# Nanobody mutations against a RelE/ParE family toxin

The surface covered by the nanobody consisted of a strand near the target's N-terminus, neighbouring helices and a few loop residues. The target was a type II toxin-antitoxin system RelE/ParE family toxin from Bacillota. All structures and effects on binding were computed, not measured.

Target sequence: MRYSVSVSDLAYEQYDKFLDYIYHTLLNPQAADSLMQDFDATIGILGMQAESFGYCKSEHLRKQGFHKIHFKRHRYLFVYRVKQDSVIVEGMYHELQDYENAIG

Starting nanobody (VHH) sequence: EVQVVESGGGLVQPGGSLRLSCAASGFTSPGDYISYGWYRQAPGNQHERVAIIYSNDGIKYPDSVKGRFTISRDNAKNTGYLQMNSLKSEDTAVYYCAAIDQGGTITYYWGQGTQVTVSS

Here is the predicted structure of the unmutated complex.
């Protein structure tokens, strides 16, 4: 099944901040390029099989239909929802963040 | 309704070439807000982006295809292209086009995929 995948303004801002940190603080353009590739690959997985991944752990988020998907190569994840044939990426977080409390 | 349709896949020998096309339609955004990405999936593997051309004409390739694949687009026709040269057995996969509307909330629209088989 094919899903259109929308990236919310918040999720895109979070992505841009992670890239900026890697480029300008860690001075690692190869890692930034690898993250960009992993981001787009994860979007691709969501486009084909978004309902294959589990819900967030907290009951509040789970009841609202929030799923999570981990990036394969980097320690990031998307938090997203599925509505009919659309996926909405609501946020992008590092795995070490307290992301389920940050989503609100 | 947004539609994305790939064409140009097929069977080729190692070292051969194929040109994939991605016909996109139904966007409300002007064509210069549309980016194109090409992705592939082989059995048992995660999706891999092999080329992207952004609305500002920025282009990115992963090392696995750099120098062999060339992405381009024709905004007047709402069509993206992927020229694949020097094909290897490792390039065997289903290839998907994403048309990416950047004229508002960034949205990826996918085609059905086209099979590329590189047979030694």
């Amino acid at each position: 099944m094919r899903y259109s995948v929308s990236v919310s303004d918040l999720a895109y801002e979070q992505y841009d901040k992670f890239l900026d940190y890697i480029y300008h603080t860690l001075l690692n353009p190869q890692a930034a390029d690898s993250l960009m590739q992993d981001f787009d690959a994860t979007i691709g997985i969501l486009g084909m099989q978004a309902e294959s991944f589990g819900y967030c752990k907290s009951e509040h988020l789970r009841k609202q239909g929030f799923h999570k998907i981990h990036f394969k190569r980097h320690r990031y994840l998307f938090v997203y929802r599925v509505k009919q044939d659309s996926v909405i990426v609501e946020g992008m977080y590092h795995e070490l963040q307290d992301y389920e409390n940050a989503i609100g | 309704e947004v539609q994305v349709v790939e064409s140009g896949g097929g069977l080729v020998q190692p070292g051969g070439s194929l040109r994939l096309s991605c016909a996109a339609s139904g966007f409300t955004s002007p064509g210069d807000y549309i980016s194109y990405g090409w992705y592939r999936q082989a059995p048992g593997n995660q999706h891999e982006r092999v080329a992207i051309i952004y609305s500002n004409d920025g282009i990115k390739y992963p090392d696995s295809v750099k120098g062999r694949f060339t992405i381009s687009r024709d905004n007047a026709k709402n069509t993206g292209y992927l020229q694949m040269n020097s094909l290897k057995s490792e390039d065997t996969a289903v290839y998907y086009c994403a048309a990416i509307d950047q004229g508002g909330t960034i949205t990826y629209y996918w085609g059905q995929g086209t099979q590329v088989t590189v047979s030694s």

Numbering runs sequentially along each chain and follows no antibody scheme. Residues belong to the nanobody unless identified as the target's. Each mutant was compared with its parent, the best design up to that point.

1. K60Y in CDR2 with Y108K in CDR3 was predicted to be deleterious. The pair exchanged a positive charge and an aromatic ring between the loops. Neither the starting design nor the mutant had a reliable pose, so no contacts explained the result.

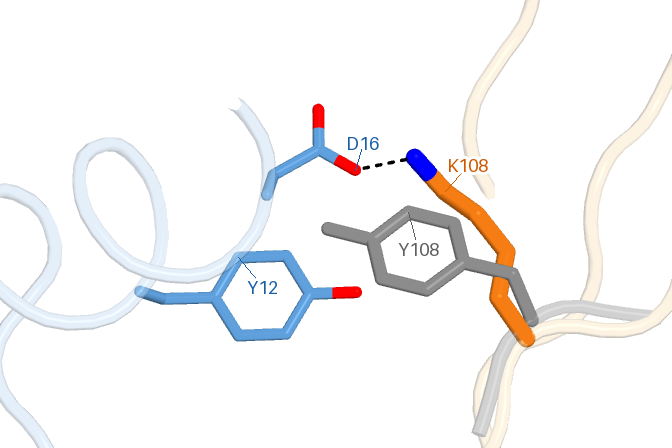
Y108K near target Y12 and D16, with the parent overlaid on the mutant's pose, the old side chain gray, the new one orange and target residues blue. In every panel, a dashed line is a polar contact in that particular model; only those that persist from model to model count as bonds in the text.

2. T107I with Y109S was also predicted to be deleterious. CDR3 became more hydrophobic at one position and lost a ring at the other. The binding geometry remained uncertain, and the two effects could not be separated.

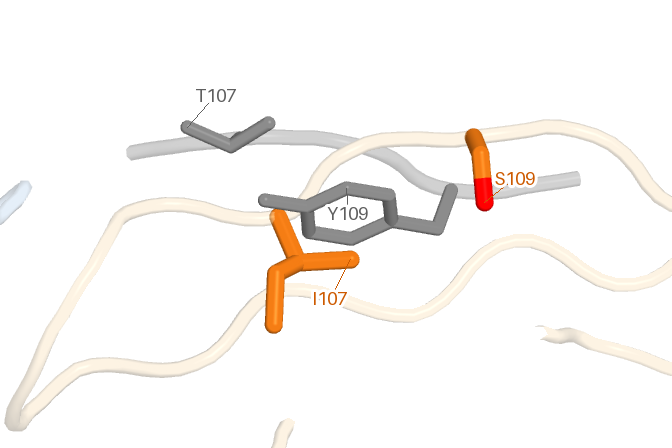
T107I and Y109S, with the parent overlaid on the mutant's pose and no target residue close enough to draw.

3. For Y109L alone, the predicted effect was deleterious. Leucine kept a hydrophobic side chain in CDR3 but lacked tyrosine's ring and hydroxyl. Without a dependable pose, the cause was unclear.

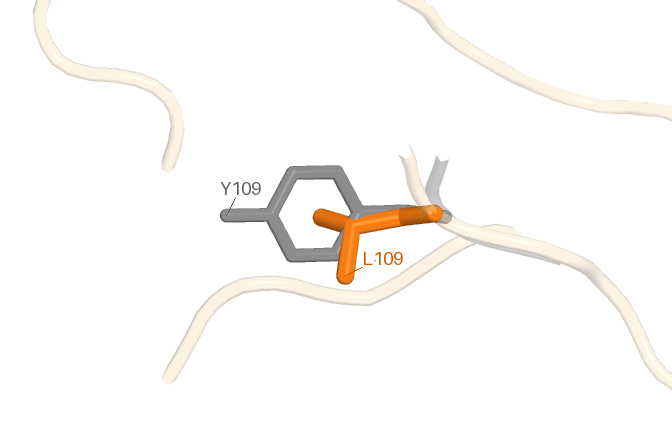
Y109L, with the parent overlaid on the mutant's pose and no target residue nearby.

4. Y109R was predicted to be deleterious too, and docking was still unresolved. Both a hydrophobic and a charged replacement had now fared worse than tyrosine, suggesting that its ring or hydroxyl was useful.

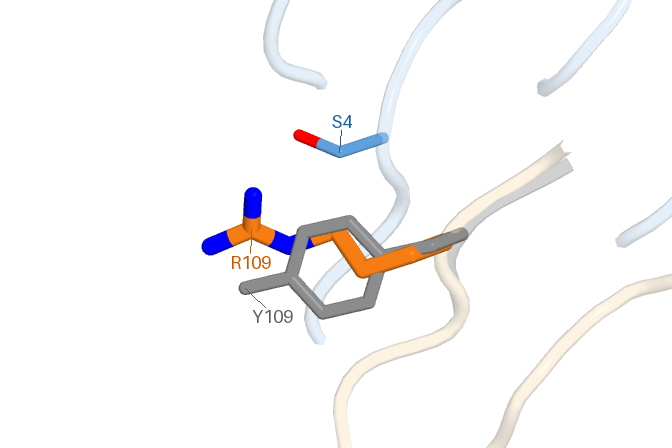
Y109R beside target S4.

5. S55G with K60R, both in CDR2, was predicted to be beneficial, and this mutant became the parent. A defined pose emerged, in which R60 formed a salt bridge with target D33 and rested against target M36, both helical residues. G55 made no consistent target contact. Arginine's broad charged group may have helped anchor the loop, but glycine could also have altered its shape, so neither mutation could be credited alone.

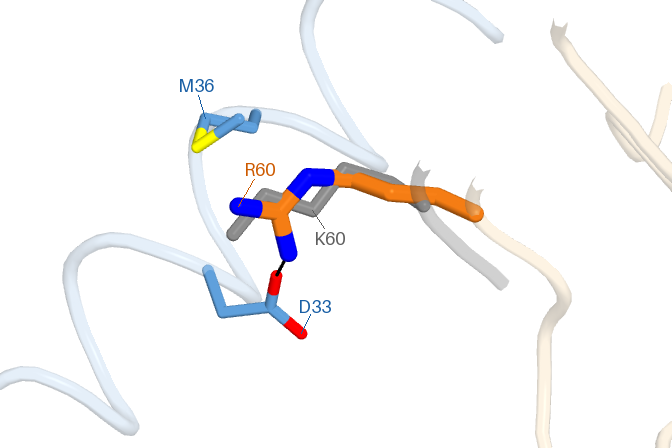
K60R beside target D33 and M36.

6. Y108R was predicted to be strongly deleterious. In the parent, Y108 hydrogen-bonded backbone to backbone with target V5 and lay against target I43, linking strand and helix. The mutant could not be placed reliably. Arginine could in principle make the same backbone bond, so the likelier problem was a charge replacing a ring on a hydrophobic patch.

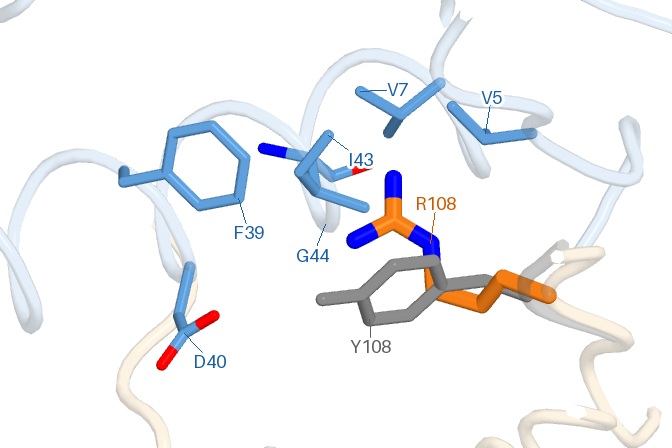
Y108R overlaid on the parent's pose, with target V5, V7, F39, D40, I43 and G44.

7. The CDR3 pair T105D and I106L had a strongly deleterious predicted effect. T105 had only grazed target S6 and V7, whereas I106 had paired its backbone with target V7 and leaned on target Y12. The pose became uncertain, perhaps because of the new charge or the loss of isoleucine's strand-favoring β-branch.

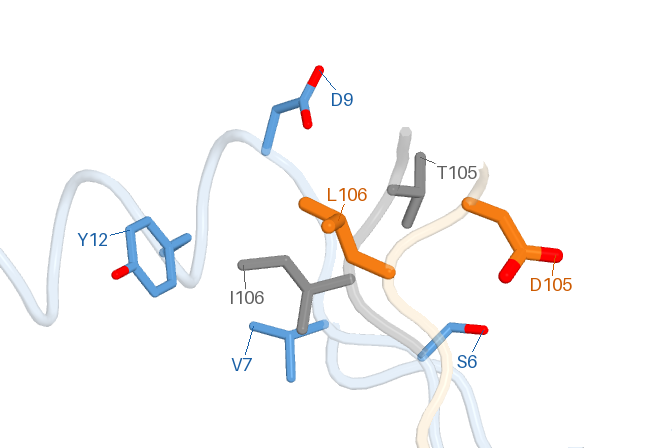
T105D and I106L overlaid on the parent's pose, with target S6, V7, D9 and Y12.

8. D32S in CDR1 was predicted to be neutral and was not carried forward. Neither residue engaged the target consistently, which probably explained why removing the charge mattered little.

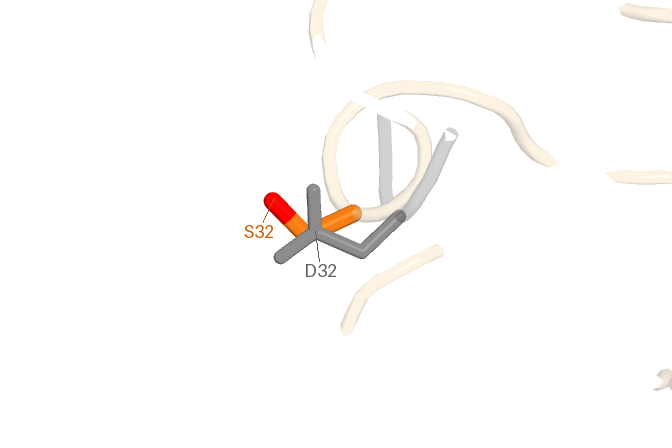
D32S, with no target residue close enough to draw.

9. D57G in CDR2 with I106R was predicted to be deleterious. D57 had no stable target contact to lose, while I106 had engaged target V7 and Y12. The mutant lacked a clear pose. These contacts pointed to I106R, although the pair alone could not establish that.

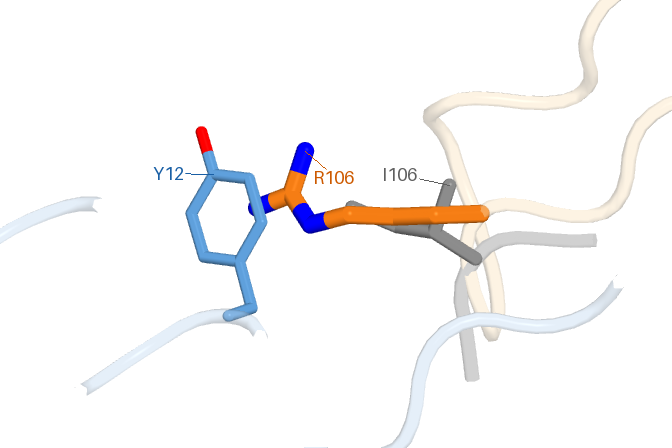
I106R beside target Y12.

10. I106R by itself was likewise predicted to be deleterious, and it unsettled the pose without D57G. A long, charged side chain was probably less suited than isoleucine to lying against target Y12 while holding the backbone alongside target V7.

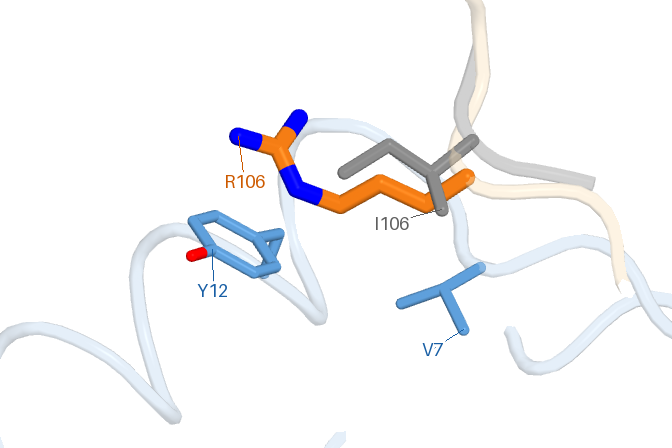
I106R beside target V7 and Y12.

11. Combining R60Y with T107N was predicted to be strongly deleterious and left no trustworthy pose. Tyrosine could not reproduce R60's salt bridge with target D33. Asparagine replaced a β-branched threonine that had both touched and hydrogen-bonded to target S6. Either mutation, or both, could have been responsible.

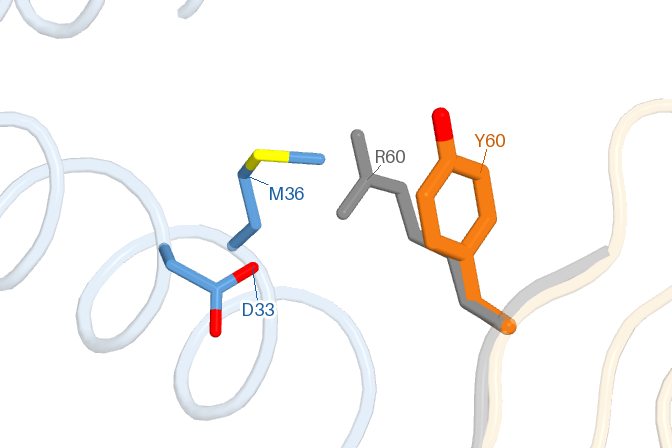
R60Y overlaid on the parent's pose, with target D33 and M36.

12. R60N was predicted to be strongly beneficial, and the mutant became the parent, retaining S55G. N60 hydrogen-bonded to target D33, giving up arginine's salt bridge and its contact with target M36. Y54 now lay against target M36 and hydrogen-bonded to target D40, while framework Y39 met target G44. Contacts of Q46 with target K72 and Y96 with target M48 were lost. The shorter side chain may have let the nanobody settle against the helix, a gain that apparently outweighed the salt bridge.

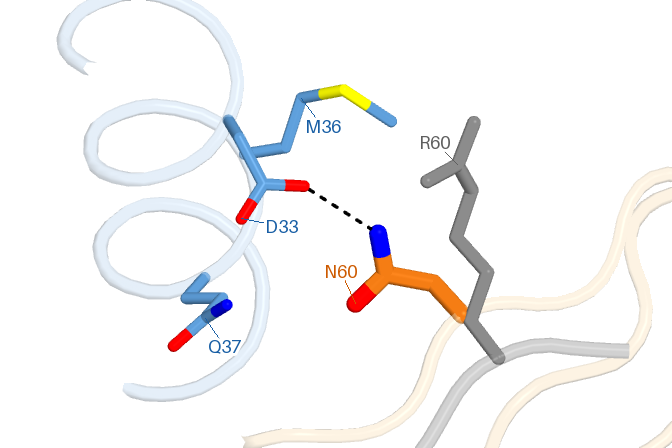
R60N beside target D33, M36 and Q37.

13. For T107A, the prediction was strongly deleterious. T107 had still packed against and hydrogen-bonded to target S6, and with alanine the pose was no longer defined. Threonine's hydroxyl and its preference for extended backbones may both have supported CDR3 along the target strand.

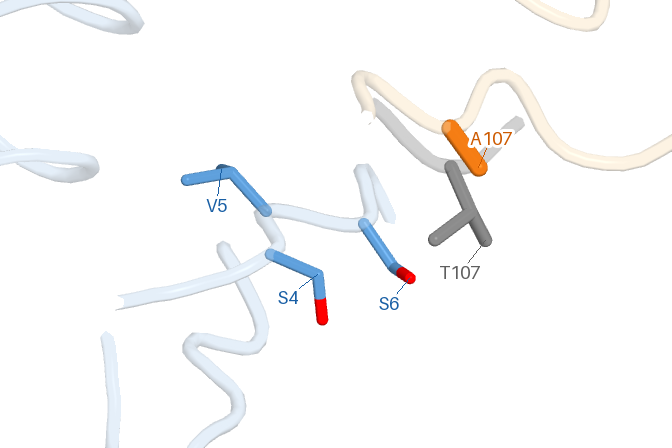
T107A beside target S4, V5 and S6.

14. I106P was predicted to be strongly deleterious, with no reliable placement of the mutant. I106 had made a backbone hydrogen bond with target V7 and contacted target Y12. Proline lacks an amide hydrogen and restricts the backbone, so it probably disrupted the strand pairing.

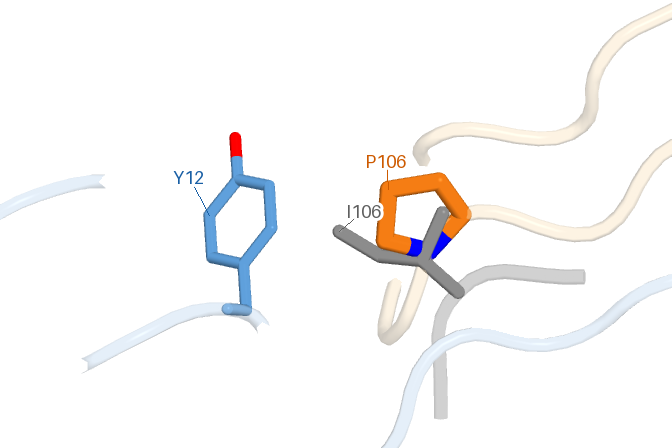
I106P beside target Y12.

15. N60H with Y108K was also predicted to be strongly deleterious, and the pose was uncertain. Histidine put a bulkier group where N60 had bonded to target D33, and lysine put a charge where Y108 had covered target I43. The result echoed Y108R, but histidine's share was unknown.

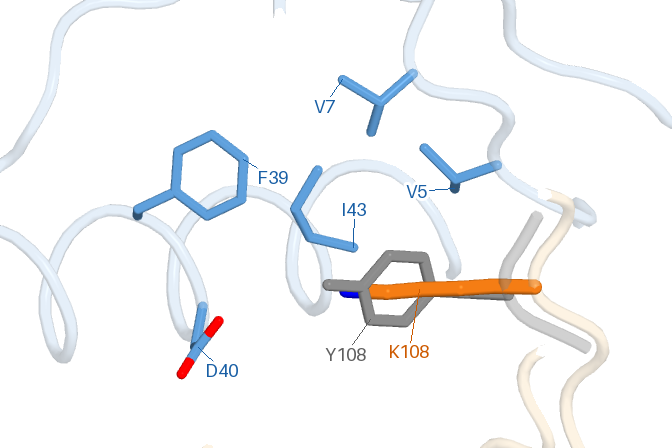
Y108K overlaid on the parent's pose, with target V5, V7, F39, D40 and I43.

16. Y54L in CDR2 with T107L had a strongly deleterious predicted effect and gave no dependable pose. Y54 had contacted target M36 and D40, and T107 had contacted target S6. Each leucine removed a hydroxyl from a hydrogen-bonding position, a plausible cause, though neither mutation was tested alone.

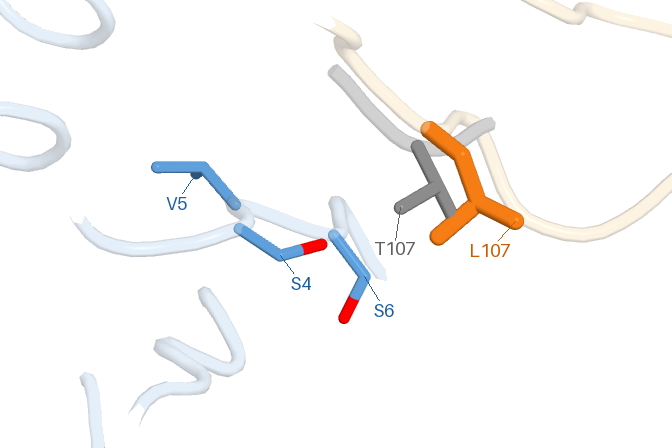
T107L beside target S4, V5 and S6.

The best design was mutant 12, which differed from the start by S55G and K60N. It was predicted to be far better than the starting nanobody, and its interface was modelled with confidence.

Final sequence: EVQVVESGGGLVQPGGSLRLSCAASGFTSPGDYISYGWYRQAPGNQHERVAIIYGNDGINYPDSVKGRFTISRDNAKNTGYLQMNSLKSEDTAVYYCAAIDQGGTITYYWGQGTQVTVSS

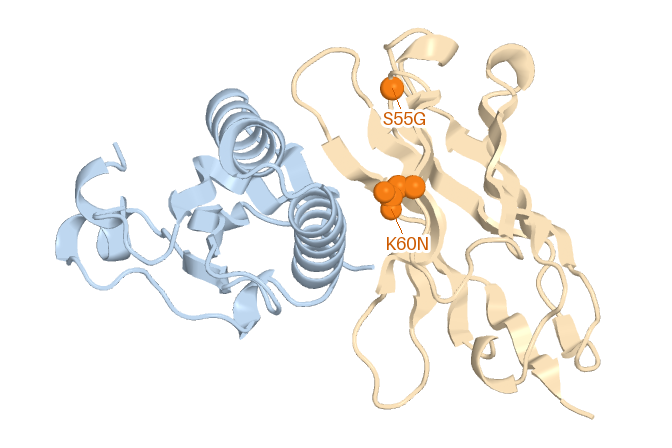
The whole final complex, with the target pale blue, the nanobody pale orange and the side chains changed from the start as orange spheres.

The predictions favored a CDR3 paired with the target's strand, through backbone bonds from I106 to target V7 and from Y108 to target V5. The preferred side chains were a β-branched hydrophobic one at 106 against target Y12, threonine at 107 beside target S6, and tyrosines at 108 and 109 against target I43 and S4, respectively.

On the helical face, the models favored a short, neutral hydrogen-bonding residue at 60 for target D33, with tyrosine at 54 reaching target M36 and D40. Framework residues completed the interface, although none was tested by mutation. R49 formed a salt bridge with target D40, and Y39 bonded to that residue's backbone. H47, Y96 and W110 gathered around target M1, with W110 also covering target I43, G44 and G47.

The predictions argued against arginine at 106, 108 or 109, proline at 106, alanine at 107 and leucine at 109. They also cautioned against choosing residues by charge alone: opposite the acidic target D33, asparagine fared far better than arginine.